The binder covered a largely helical surface of the human protein BUD31 homolog, where a hydrophobic patch lay among charged side chains and neighboring loops.

Target sequence: MPKVKRSRKAPPDGWELIEPTLDELDQKMREAETEPHEGKRKVESLWPIFRIHHQKTRYIFDLFYKRKAISRELYEYCIKEGYADKNLIAKWKKQGYENLCCLRCIQTRDTNFGTNCICRVPKSKLEVGRIIECTHCGCRGCSG

Starting minibinder, 63 residues: MSDNEEIDELIERMIDRVLDRPDSAGRRIGFRIIRRYFSEAAGADNPEETKAILRKGLAELEQ

The predicted pose of the binder on its target:
């Protein structure tokens, strides 16, 4: 019997193995997006949004590139359906960006003369005792 | 105003538009718009392109 392809509604093989994790992260995202922001600085409202976005994208990245545990078809489905950020993944593949926390920290603007967020400064170039906190996602440094 | 300052101002205005939305459904849509345009802007080749993408996002948030 020839294979009968399901409509675009059916996800690729292997989806059932990763769906529970993605659903859990999506639920956390919905809670973060709807949580009251009263009494918080405006930038703090973005911290959980981008942290969860990073977590979802990292999960898919690790499965495909590091663990080779999902097919290219399933990986591309995750990109197409918005479960992972292809632009963030592209940056993680570049030397020096393997742990990039979010794309806002490297916005193309002053690329001729420097980095755009203190979380991108290598620890070896920081003053002793300097504490790093990314204003965009709250990370403690992502330059590697 | 430097390109970094203009980009930061656009981003802050986008945040303001999302946080000023009166209901949780609107904020949810607003954060999805922010995520989309921040990702798109990371593919820009120069600061003028980055600003153009962020201005589109701000305009969409103001609808």

The target's Leu46, Ile49 and Phe50 formed the patch, with Lys42, Arg104 and Arg109 supplying positive charge and Glu33 negative charge. The binder met the patch with Ile15 from its first helix and Phe31, Ile34, Arg35 and Phe38 from its second. Every structure and effect described here came from a computed model of the interface, and none was measured. Each round edited the best design so far, called the parent.

## Round 1: Glu12

Asparagine in place of Glu12 left predicted binding about the same. This first-helix residue had only grazed the target's Val43, and asparagine merely brushed Val43 and Lys42, suggesting a peripheral position.

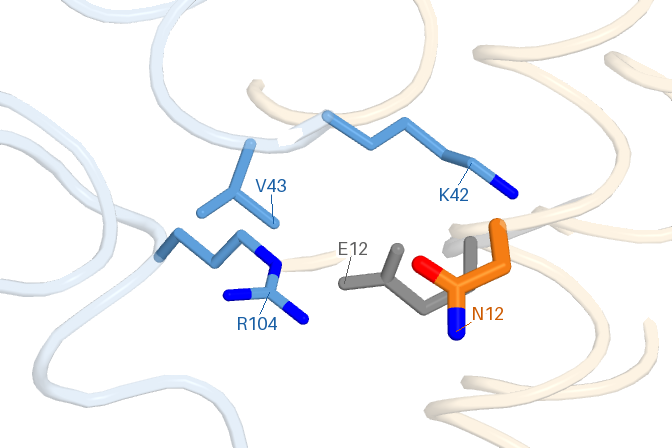
Asparagine (orange) in place of Glu12 (gray), with the target's Lys42, Val43 and Arg104 in blue. Only one of the repeated predictions is pictured each time, with dashes for its possible hydrogen bonds; the text goes by what most predictions agree on, which may be fewer bonds.

## Round 2: Ile15, Arg28, Ala42

Phenylalanine in place of Ile15, serine in place of Arg28 and arginine in place of Ala42 made a far poorer predicted binder. The original residues had lain against the target's Lys42 and Leu46, Arg30 and Glu33, and Leu103, respectively. The variant could not be placed reliably, and no single edit could be blamed.

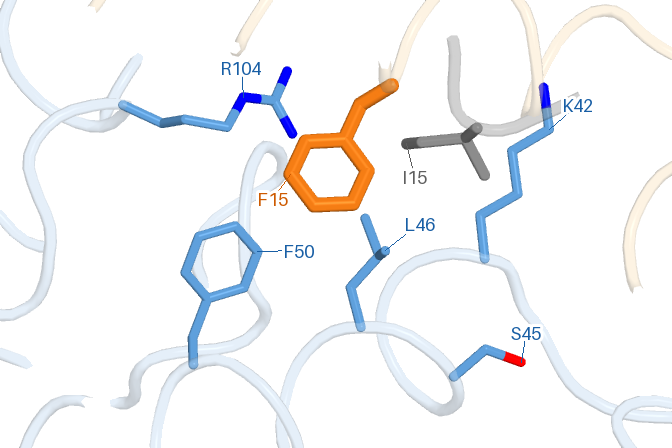
Phenylalanine in place of Ile15, with the target's Lys42, Leu46 and Phe50.

## Round 3: Phe38

With tyrosine in place of Phe38, predicted affinity hardly moved. The second-helix ring still lay against the target's Phe50 and Arg104, while the residue added contact with Leu46 and a backbone hydrogen bond to Gln107. The binder's Ile11 lost the target's Arg104, perhaps offsetting those gains.

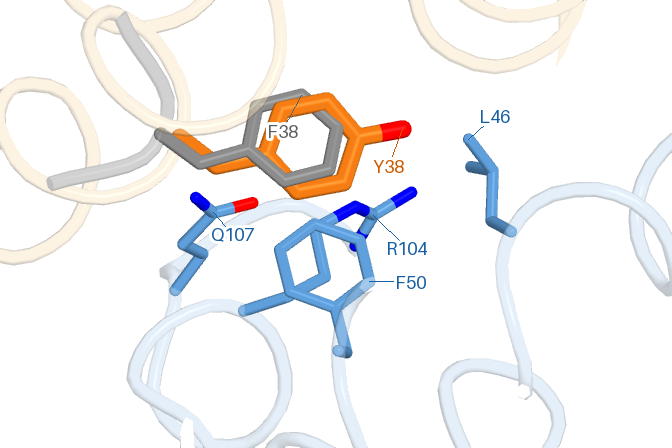
Tyrosine in place of Phe38, with the target's Leu46, Phe50, Arg104 and Gln107.

## Round 4: Asn4

Tyrosine in place of Asn4 was neither favored nor disfavored by the calculation. Early in the first helix, asparagine had touched the target's Arg109 and hydrogen-bonded to Asp110. The larger ring rested on the target's Thr115 instead, and the binder shifted to an apparently equivalent position.

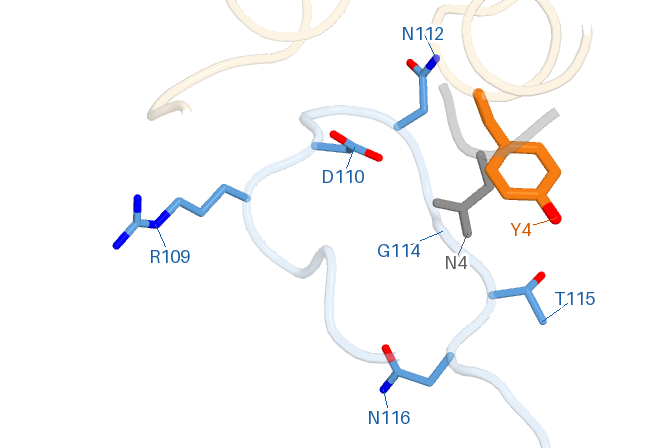
Tyrosine in place of Asn4, with the target's Arg109, Asp110 and Thr115.

## Round 5: Pro47

Glutamate in place of Pro47 made little difference to predicted binding. The third-helix proline had no lasting target contact, whereas glutamate reached the target's Thr108 and Arg109, pairing with the arginine's charge and hydrogen-bonding to its backbone. Exposed salt bridges compete with water, which may explain the poor return.

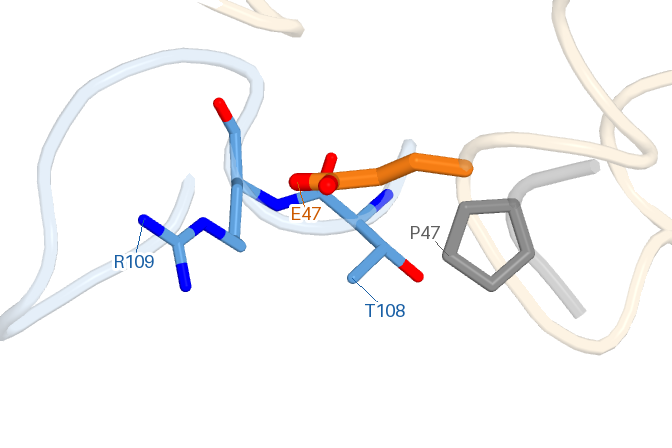
Glutamate in place of Pro47, with the target's Thr108 and Arg109.

## Round 6: Ile11, Leu19, Pro47

Glutamine in place of Ile11, tyrosine in place of Leu19 and tryptophan in place of Pro47 gave a comparable predicted binder. Position 11 traded packing against the target's Arg104 for a hydrogen bond to Gln107. Position 19 left the target's Lys42 but bonded to the Ser45 backbone, and tryptophan reached the target's loop around Asp110. The binder shifted, rearranging the interface without evident benefit.

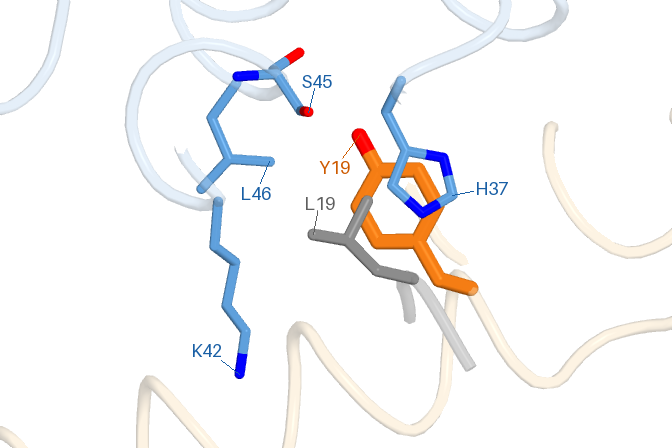
Tyrosine in place of Leu19, with the target's His37, Lys42 and Ser45.

## Round 7: Ile7, Ile15, Arg32

With glutamine in place of Ile7, tyrosine in place of Ile15 and glutamine in place of Arg32, predicted affinity stayed roughly level. Gln7 gained a hydrogen bond to the target's Thr108 backbone, and position 15 exchanged the target's Lys42 for Phe50 while keeping Leu46. Gln32 scarcely reached the target. The binder's Arg35 lost its salt bridge to the target's Glu33, possibly canceling any gain.

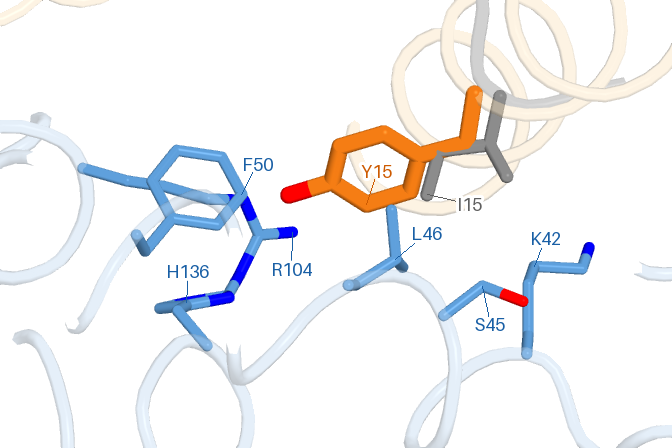
Tyrosine in place of Ile15, with the target's Lys42, Leu46 and Phe50.

## Round 8: Arg28

Phenylalanine in place of Arg28 weakened predicted binding. This second-helix arginine had rested against the target's Glu33 and Arg30, despite sharing the latter's charge. As in round 2, replacing it left no dependable model of the complex, suggesting that a long, charged side chain suited this polar edge.

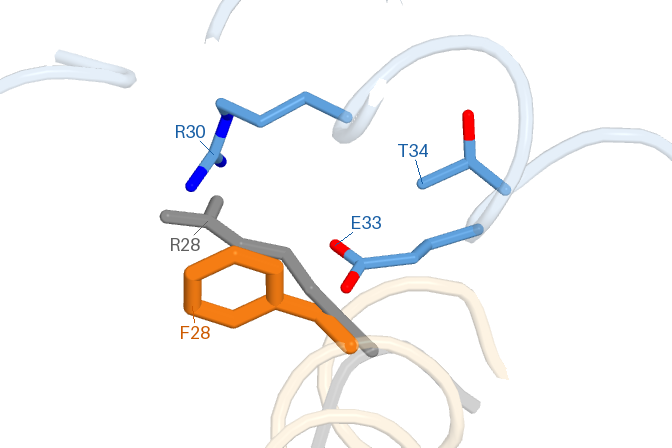
Phenylalanine in place of Arg28, with the target's Arg30, Glu33 and Thr34.

## Round 9: Ile7, Phe38, Pro47

Glutamate in place of Ile7, isoleucine in place of Phe38 and tyrosine in place of Pro47 were together expected neither to help nor to hurt. Glu7 formed salt bridges with the target's Arg104 and Arg109, and Tyr47 hydrogen-bonded to its Arg109 and Asn116. Ile38 kept the old ring's partners. Packing lost at the binder's Asn4, Ile15 and Arg35 may have balanced the additions.

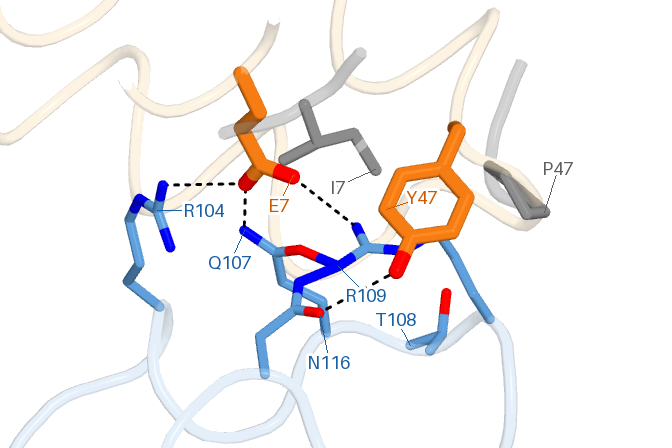
Glutamate in place of Ile7 and tyrosine in place of Pro47, with the target's Arg104, Arg109 and Asn116.

## Round 10: Thr50

Lysine in place of Thr50 made predicted binding far stronger, and the variant became the parent. Neither residue at this third-helix position held a lasting target contact. Elsewhere, the binder's Asn4 and Arg28 gained the target's Thr108 and Thr34, respectively. The effect may have been indirect, since the contacts did not explain its size.

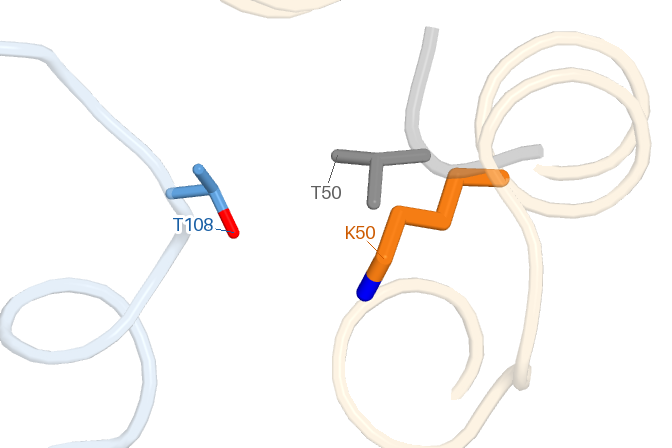
Lysine in place of Thr50, with the target's Thr108.

## Round 11: Ile34, Arg35, Phe38

Leucine in place of both Ile34 and Arg35, with tyrosine in place of Phe38, was slightly disfavored by the calculation. Position 34 only skimmed the target either way. Position 35 gained the target's Phe50 but lost Met29 and the salt bridge to Glu33, while Tyr38 hydrogen-bonded to the target's Arg104 backbone. The binder's Asn4 also let go of the target's Thr108, so the small cost had several possible sources.

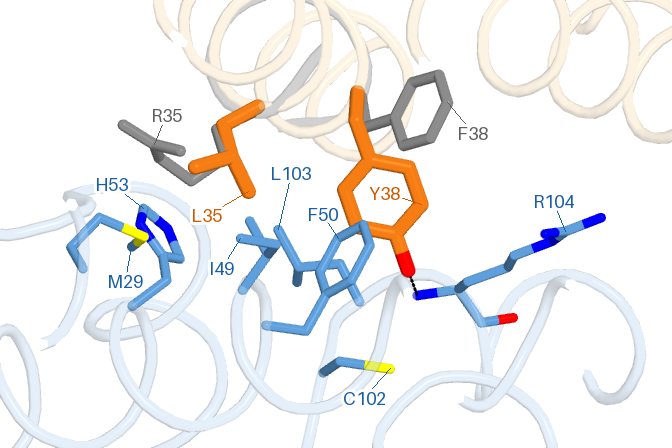
Leucine in place of Arg35 and tyrosine in place of Phe38, with the target's Ile49, Phe50, His53 and Arg104.

## Round 12: Gly43

With asparagine in place of Gly43, predicted affinity decreased. The new second-helix side chain pressed against the target's Asn87, which glycine had hardly reached. The binder's Asn4 and Arg28 lost packing against the target's Thr108 and Arg30, respectively, so added bulk may have disturbed the wider fit.

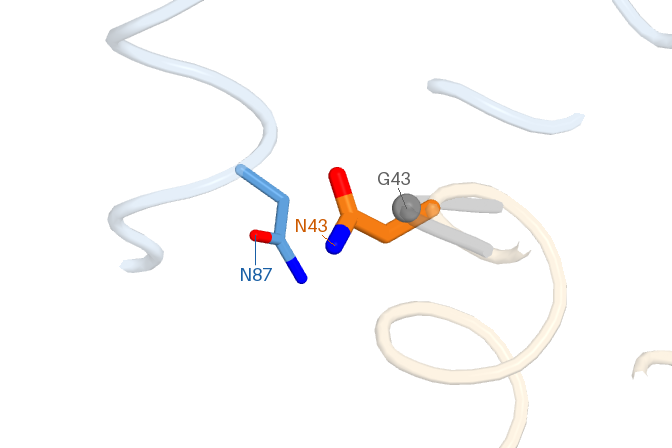
Asparagine in place of Gly43, with the target's Asn87.

## Round 13: Asp8

Glutamate in place of Asp8 was expected to help, and it joined Lys50 in the parent. The first-helix acid switched its salt bridge from the target's Arg109 to Arg104, while the binder's Ile7 and Ile11 gained packing. Aspartate had reached Arg104 in earlier variants without benefit, so the extra methylene perhaps allowed that pairing with a better overall fit.

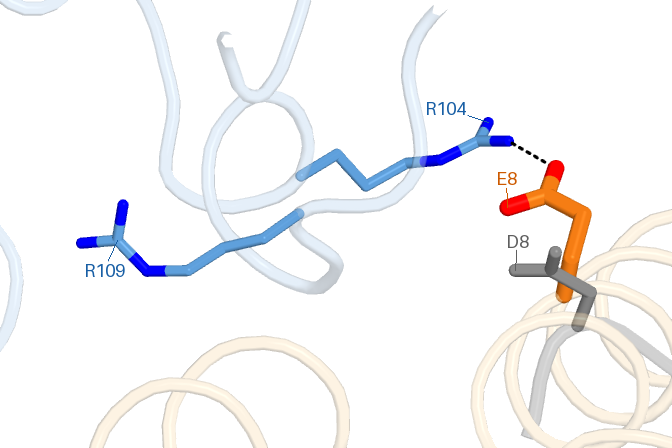
Glutamate in place of Asp8, with the target's Arg104 and Arg109.

## Round 14: Ile15, Ile29, Phe38

Glutamate in place of Ile15, arginine in place of Ile29 and tyrosine in place of Phe38 produced a better predicted binder, and all three were carried forward. Glu15 preserved packing against the target's Lys42 and Leu46 and added salt bridges to Lys42 and Arg104, which the binder's Glu12 gave up. Arg29 had no persistent partner, and Tyr38 added contact with the target's Arg104. Charge pairing at position 15 was a plausible cause, but that edit was never tested alone.

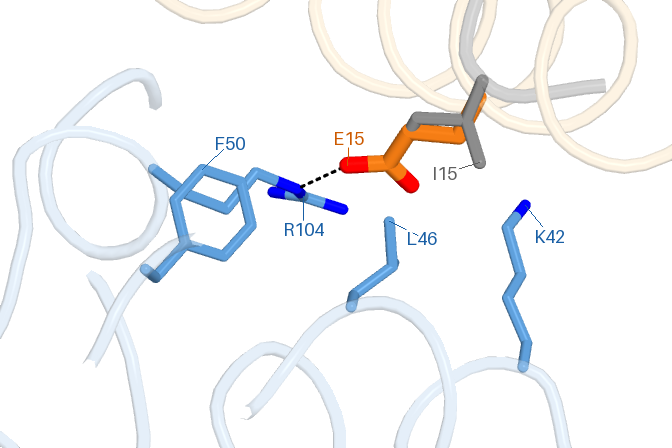
Glutamate in place of Ile15, with the target's Lys42, Leu46 and Arg104.

## Round 15: Ile7

Serine in place of Ile7 was expected to hurt. Isoleucine had nestled against the target's Gln107 and Thr108, whereas the small, polar serine only grazed Thr108. The binder's Asn4 also lost contacts with that loop, suggesting that bulk at position 7 helped seat the first helix.

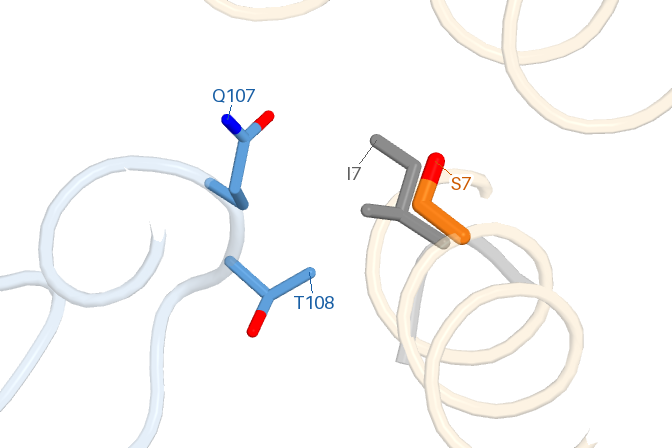
Serine in place of Ile7, with the target's Gln107 and Thr108.

## Round 16: Pro22, Arg35, Pro47

Arginine in place of Pro22, leucine in place of Arg35 and histidine in place of Pro47 left predicted binding essentially unchanged. Arg22, in a binder loop, formed a new salt bridge with the target's Glu38, while His47 made only glancing contact. Leu35 again exchanged the target's Met29 and Glu33 for Phe50, so gains and losses may have canceled.

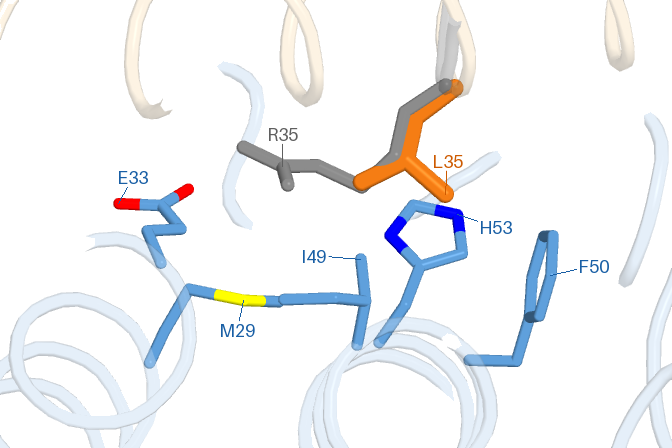
Leucine in place of Arg35, with the target's Met29, Glu33, Ile49, Phe50 and His53.

## What the predictions favored

The best design came from round 14. It carried Glu8, Glu15, Arg29, Tyr38 and Lys50, and its predicted binding was far stronger than that of the starting design.

Final sequence: MSDNEEIEELIERMEDRVLDRPDSAGRRRGFRIIRRYYSEAAGADNPEEKKAILRKGLAELEQ

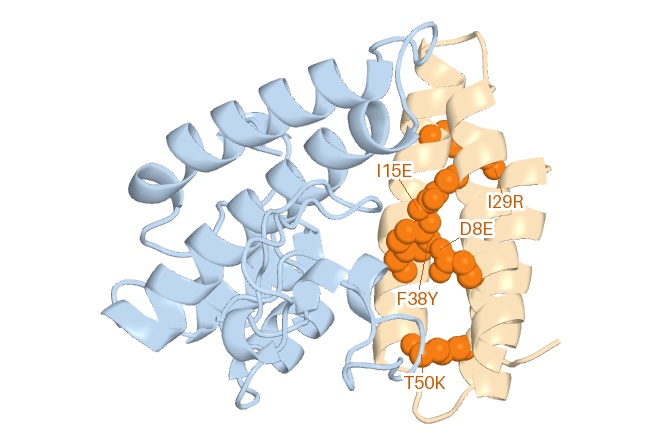
The final complex, with the target pale blue, the binder pale orange and side chains that differ from the start as orange spheres.

The predictions favored a hydrophobic center bordered by complementary charges. In the confidently modelled final interface, the binder's Leu19, Phe31, Ile34 and Tyr38 covered the target's Leu46, Ile49 and Phe50, with position 38 tolerating several bulky side chains. Acids on the first helix, Glu8, Glu15 and Asp16, paired with the target's Arg104 and Lys42. On the second helix, Arg28 and Arg35 paired with the target's Glu33, and the small, polar Ser39 hydrogen-bonded to its Asp85 and Asn87. The binder's Asn4, Ile7 and Lys50 held the target's loop from Gln107 to Arg109, although lysine brought its large predicted gain before any steady contact appeared.

The calculations argued against replacing Arg28 with an aromatic residue, shrinking Ile7 to serine or enlarging Gly43 to asparagine. Extra contacts from binder position 47 brought no evident reward. What they favored was lysine at position 50, a substantial side chain at 7, and glutamates on the first helix within reach of the target's basic residues.